Target, a RidA family protein from Actinomycetes: MTITHINASAGATLTPAVVVGDLVYTAGQVGIDPTTGATPDDFAAEVELALEALESVLADAGSDLSSIVKASCFVTDISLVPVFNEVYRARIPEPRPARSTIEARLVPPYRFEIEVVARVRTATERRP

Starting nanobody, numbered sequentially along the chain: EVQLVESGGGLVQPGGSLRLSCTTSTSISLFQRTGWYRQAPGKQRELVASIQFTGRRYYADSMKGRFTISRDNARNTVFLEMNNLTTEDTAVYYCNAILLNPGLTRESYWGQGTQVTVSS

Predicted structure:
Amino acid sequence: MTITHINASAGATLTPAVVVGDLVYTAGQVGIDPTTGATPDDFAAEVELALEALESVLADAGSDLSSIVKASCFVTDISLVPVFNEVYRARIPEPRPARSTIEARLVPPYRFEIEVVARVRTATERRP
Amino acid sequence: EVQLVESGGGLVQPGGSLRLSCTTSTSISLFQRTGWYRQAPGKQRELVASIQFTGRRYYADSMKGRFTISRDNARNTVFLEMNNLTTEDTAVYYCNAILLNPGLTRESYWGQGTQVTVSS
Repeated sequence: MTITHINASAGATLTPAVVVGDLVYTAGQVGIDPTTGATPDDFAAEVELALEALESVLADAGSDLSSIVKASCFVTDISLVPVFNEVYRARIPEPRPARSTIEARLVPPYRFEIEVVARVRTATERRP
Repeated sequence: EVQLVESGGGLVQPGGSLRLSCTTSTSISLFQRTGWYRQAPGKQRELVASIQFTGRRYYADSMKGRFTISRDNARNTVFLEMNNLTTEDTAVYYCNAILLNPGLTRESYWGQGTQVTVSS
């Protein structure tokens, strides 16, 4: 079974995505505005940016948001989950992946982090 | 103090390619974000490409498909591969790095810039 490190850098602490066979394992993604480098005050906007970052990392690994099989989601405050769910349902298409959501201290200033396992799409595979 | 030194700029013909390098005095693994900006005469500085500590790469729309950002942590270097250059890519290119301090204070560091000139 082949292991491929996507966008690996020599001496890096982590790899953005690792492909094992046809499965993609991503590093955790957080909400950073790519133009300013800041995390927005609006929590929904933070989640949007994290999902955009996730989509970009998956694309580099030959995958996409519709190919996620498991999502591991972290919030700093469980009361944020309803807003997270609203953004998540708008961006993650049905049928949605298996998911866990927990409350945890995250690297400041982030209130949300997501990592996923997804399937690599093959050139011969058709989607309905 | 963190220092960023760009290299690899120069004169190139339209359709040509260049590789820019930015070497940091501090381990690049400590930065939340590293990237490239450019500024053409009379224009505002604009983001070209960046890499976040999470591995997310970002490209401004006009650079997609033509430019590739990468890094080599062992050499403390961030690269920008520029292909299919046009005269509109003529600018001073700046390396940028952002360190997130305890207490959520961001420290932004800039290099002195390297000139890229695309001309016949």

All structures and changes in binding described here were predicted computationally, and none was measured in the laboratory.

## Round 1: Y58→H

Binder Y58 in CDR2 was replaced with histidine. Its contacts were unknown because the starting design could not be reliably placed on the target. Bearing this replacement, the binder was predicted to bind less strongly. Its placement remained uncertain, leaving no structural explanation.

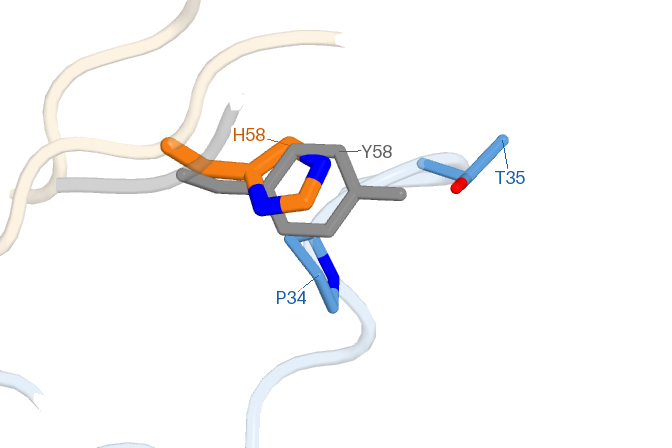
Y58→H near target P34 and T35, with the old side chain gray, the new one orange and target residues blue. Throughout, dashed lines are the polar contacts of just the one model drawn; a bond that most other predictions lack is treated as absent in the text.

## Round 2: F53→Y

A hydroxyl was added to binder F53 in CDR2, whose partners were likewise unknown. The variant was modelled as a weaker binder than the starting design. Again, no dependable complex emerged to show why.

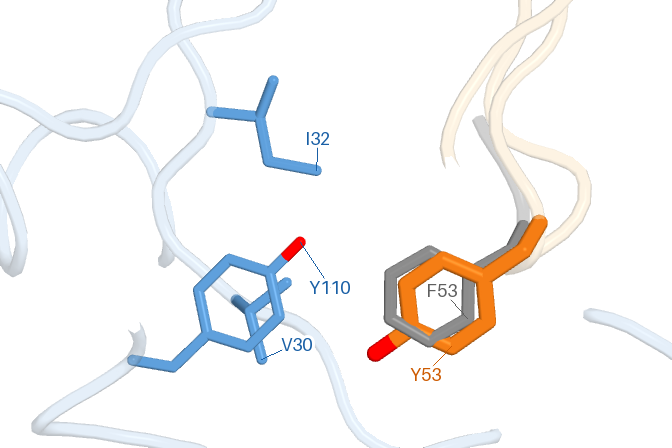
F53→Y with target V30, I32 and Y110.

## Round 3: I98→R

Binder I98 in CDR3, also without defined contacts, became arginine. Predicted affinity rose far above that of the starting design, and the variant became the current lead. The binder now had a credible placement, with R98 against target G37. A long, polar side chain may suit this loop, where glycine leaves the backbone accessible.

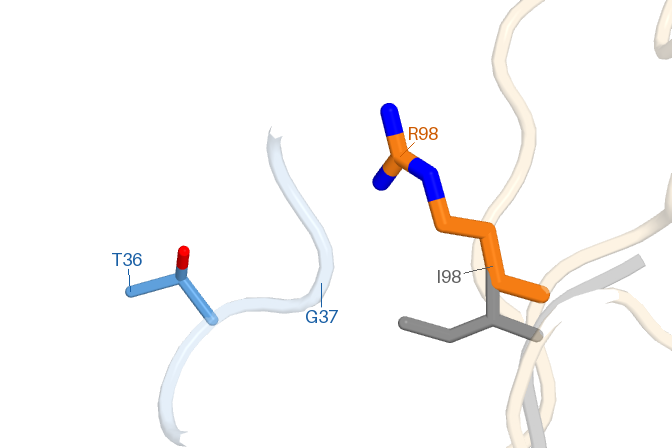
I98→R with target T36 and G37.

## Round 4: L100→I

Binder L100 in CDR3, which rested against target V107, was exchanged for its isomer. The complex was predicted to form less readily, and leucine was kept. I100 only grazed V107, although binder Q52 gained a hydrogen bond to the backbone of target I32. Branching closer to the main chain probably spoiled the hydrophobic fit.

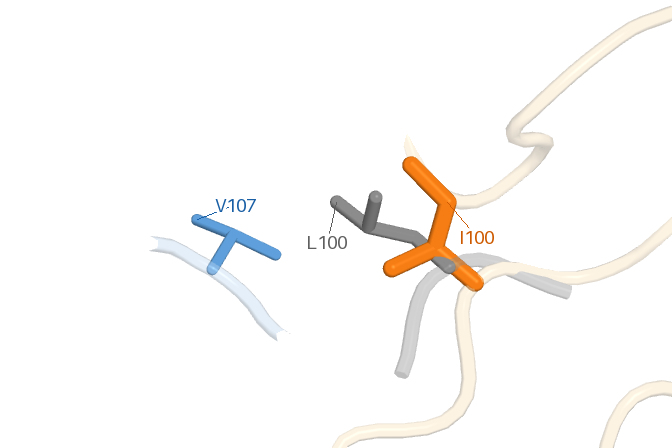
L100→I with target V107.

## Round 5: Q52→V

Binder Q52 in CDR2 lay against target I32 and was shortened to valine. In simulations, the variant bound far less favorably than the current lead and was discarded. It could no longer be reliably placed, suggesting that glutamine's reach or polarity mattered even beside a hydrophobic residue.

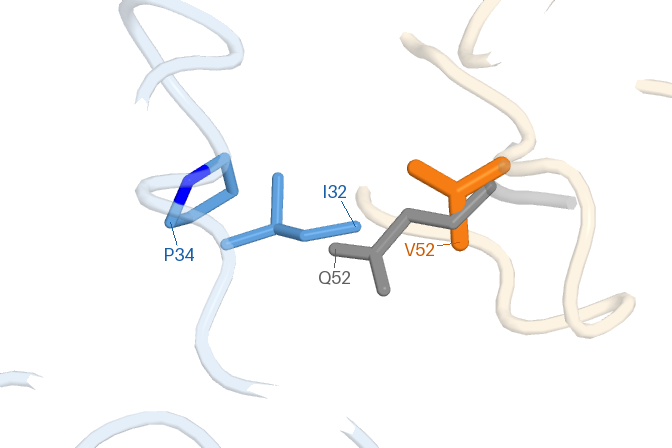
Q52→V with target I32 and P34.

## Round 6: S50→I

Binder S50 in CDR2, hydrogen-bonded to the backbone of target P34, became isoleucine. This binder was expected to bind far worse, so serine stayed. The model found no convincing arrangement for the complex. Isoleucine cannot supply the hydroxyl's hydrogen bond, and its bulk may also have crowded the loop.

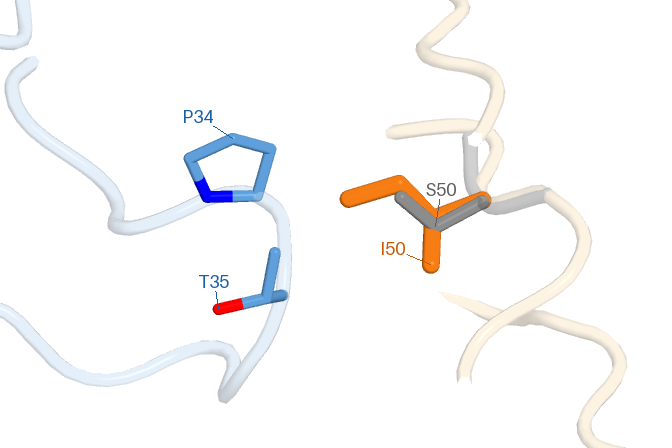
S50→I laid onto the earlier design's pose, with target P34 and T35.

## Round 7: F53→L

In the current lead, binder F53 nestled against target V30, I32 and Y110. With leucine there, the binder was predicted to bind much less strongly, and phenylalanine was retained. The binding geometry became uncertain. Together with round 2, this suggested a preference for a plain aromatic ring, which covers more surface than leucine without tyrosine's polar tip.

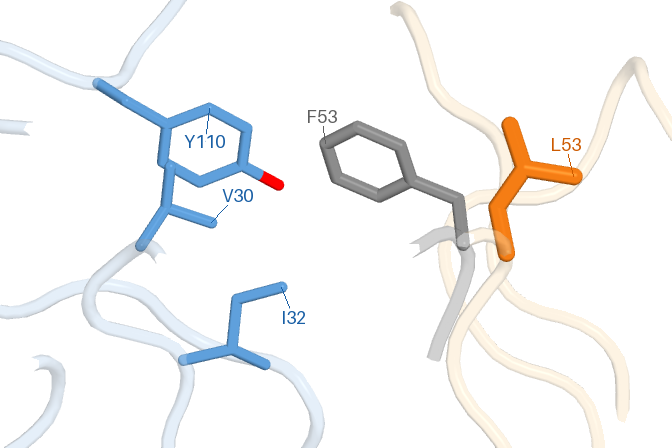
F53→L laid onto the earlier design's pose, with target V30, I32 and Y110.

## Round 8: R56→Y

Binder R56 in CDR2, which contacted A53 and V57 on a target helix, became tyrosine. The variant was computed to bind more tightly and became the current lead. Y56 lay against target A53 and S56, where a ring may suit the small, uncharged side chains better than arginine did.

Elsewhere, binder Q52 gained a hydrogen bond to the target I32 backbone, and the backbone of binder R71 took over from binder R57 in bonding to target S9. Binder L100 lost contact with target V107.

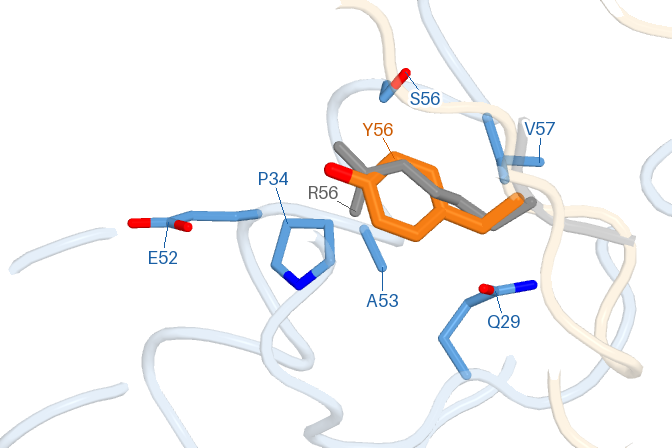
R56→Y with target Q29, P34, E52, A53, S56 and V57.

## Round 9: L104→G

Binder L104 in CDR3, which had no persistent partner on the target, was reduced to glycine. Predicted affinity stayed about level, and the current lead was unchanged. G104 made no lasting contact either, consistent with a position outside the interface.

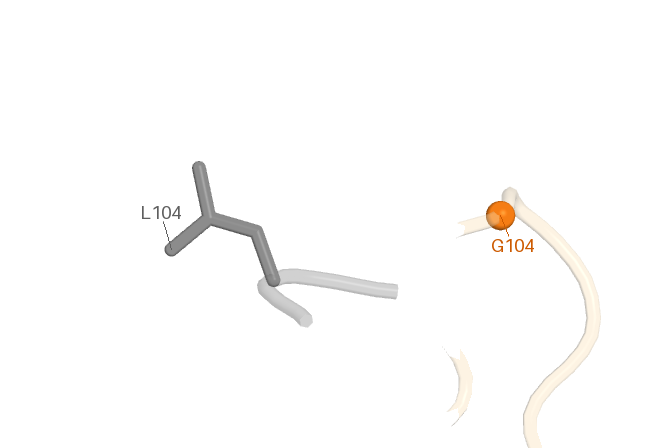
L104→G, with the old binder laid onto the new pose and no target residue close enough to draw.

## Round 10: G55→D

Binder G55 in CDR2 lightly brushed target L14 and P16 and was replaced with aspartate. The complex was predicted to form far less readily, so glycine remained. The variant lacked a reliable placement. A charged side chain may have fitted poorly beside these nonpolar residues, or the loop may have needed glycine's conformational freedom.

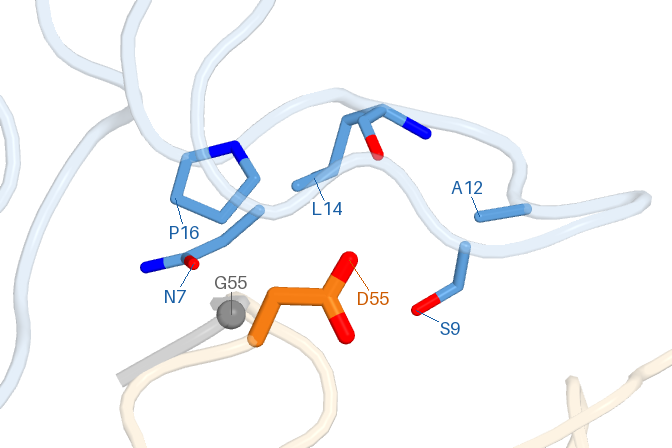
G55→D with target N7, S9, A12, L14 and P16.

## Round 11: Y58→R

Binder Y58, now resting on target P34, was changed to arginine. In simulations, the variant bound much less favorably and was set aside. R58 still touched P34, so contact alone did not explain the loss. Because histidine also fared worse, tyrosine's broad ring may be the better partner for this proline.

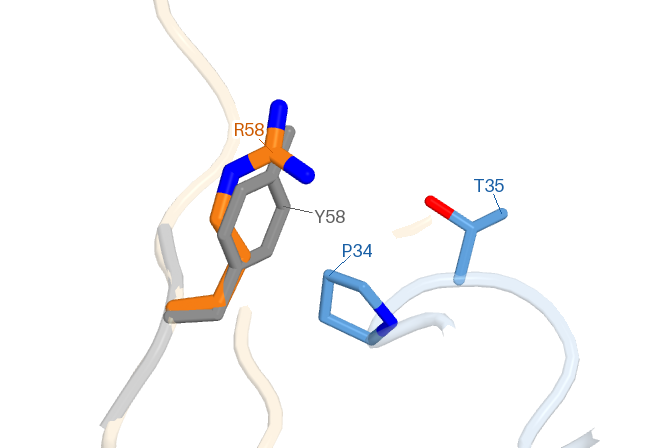
Y58→R with target P34 and T35.

## Round 12: P102→F

Binder P102 in CDR3, in contact with target P108, became phenylalanine. The binder was expected to bind much as before, and proline was kept. F102 touched target V107 instead, apparently trading one nonpolar contact for a comparable one.

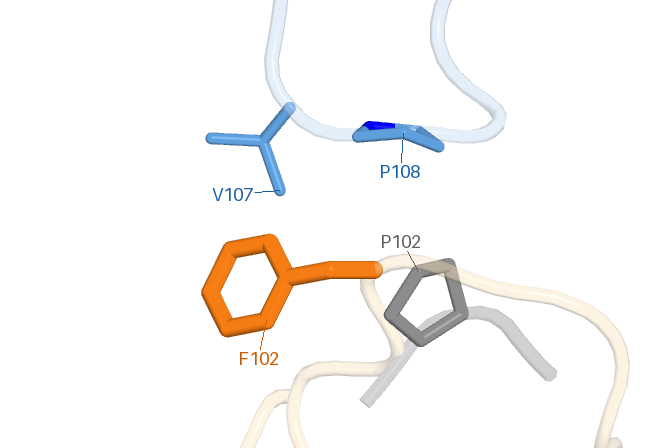
P102→F with target V107 and P108.

## Round 13: R33→F

Binder R33 in CDR1, which hydrogen-bonded to the backbone of target P34 and T35 and touched G37, became phenylalanine. Bearing this replacement, the binder was predicted to bind far more strongly, and it became the current lead. F33 lay across target P34, T36 and G37.

Binder Y56 gained contact with target P34, and binder Y58 with target T35. Binder Q32 left target I32 and G37 and hydrogen-bonded to the P108 backbone, while binder R71 lost its bond to target S9. Closer nonpolar packing around the loop probably outweighed the lost hydrogen bonds.

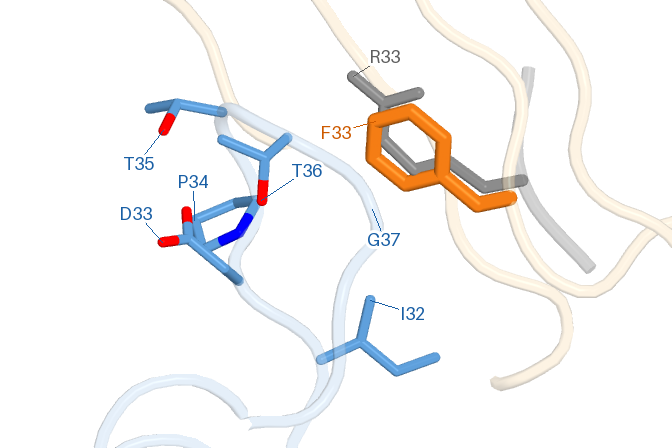
R33→F with target I32, D33, P34, T35, T36 and G37.

## Round 14: Q52→V

Valine was tested again at binder position 52, where glutamine now both touched target I32 and hydrogen-bonded to its backbone. The variant was modelled as weaker than the current lead and was not adopted.

V52 still touched I32 but lacked the hydrogen bond, and binder Q32 lost its bond to target P108. New bonds from the backbones of binder R71 and A74 to target S9 and A10, respectively, apparently did not compensate.

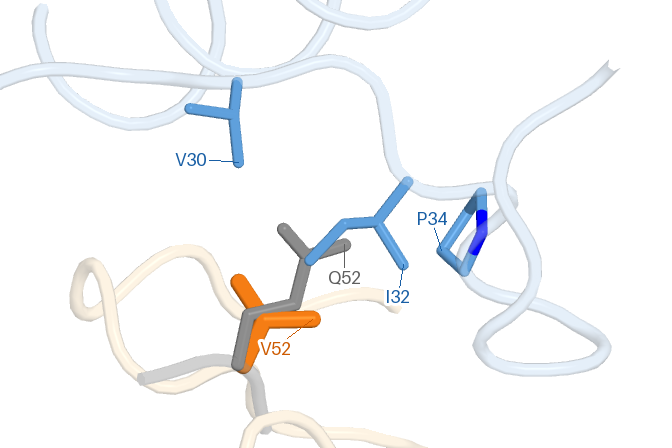
Q52→V with target V30, I32 and P34.

## Round 15: Q52→I

The same glutamine, with its packing and hydrogen bond to target I32, was replaced with isoleucine. Predicted affinity sank far below that of the current lead, so Q52 stayed. I52 preserved only the packing.

Binder Q32, F33 and Y37 lost interactions with target P108, T36 and T35, respectively. Binder R57 gained a salt bridge to target D60, and the backbones of binder T54 and R71 bonded to target Q29 and S9. As with valine, a branched hydrophobic side chain seemed unable to replace glutamine's longer, amide-tipped one.

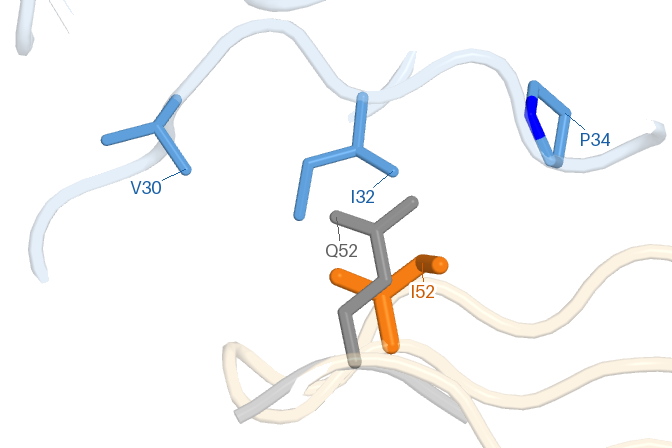
Q52→I with target V30, I32 and P34.

## Final design and target preferences

The best design carried R33→F/R56→Y/I98→R. It formed a confidently modelled interface and was predicted to bind far better than the starting nanobody.

Final sequence: EVQLVESGGGLVQPGGSLRLSCTTSTSISLFQFTGWYRQAPGKQRELVASIQFTGYRYYADSMKGRFTISRDNARNTVFLEMNNLTTEDTAVYYCNARLLNPGLTRESYWGQGTQVTVSS

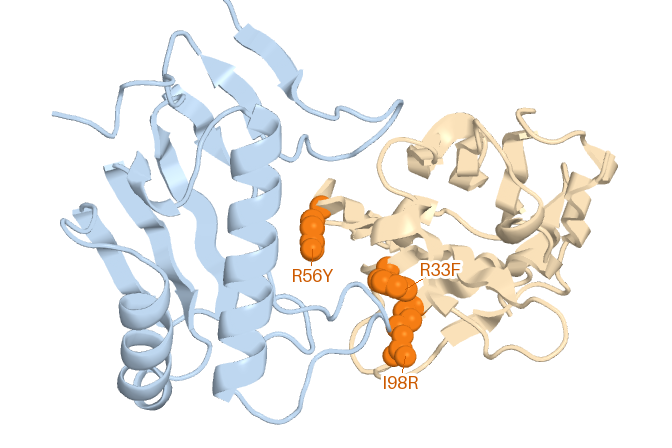
The final complex, with the target pale blue, the binder pale orange and side chains differing from the start as orange spheres.

The predictions favored surrounding the target's I32–G37 loop with aromatic rings while hydrogen-bonding to its backbone. Binder F33, Y56 and Y58 gathered around target P34, with Y56 also reaching the helix at A53 and S56. Binder Q52, S50, Y37 and R98 supplied polar side chains to the backbone of target I32, P34, T35 and T36, respectively.

Beside this loop, the model preferred phenylalanine at binder position 53 for target V30, I32 and Y110, leucine at 100 for target V107, and glycine at 55. Binder Q32, L47, T54, R57 and N73 added further contacts but were never varied. Binder positions 102 and 104 tolerated the replacements tried.

The predictions argued against branched hydrophobic residues at binder positions 50 and 52, aspartate at 55, isoleucine at 100, and the tested alternatives to F53 and Y58. Arginine's value depended on its site: it was favored at binder position 98, whereas aromatic rings did better at 33, 56 and 58.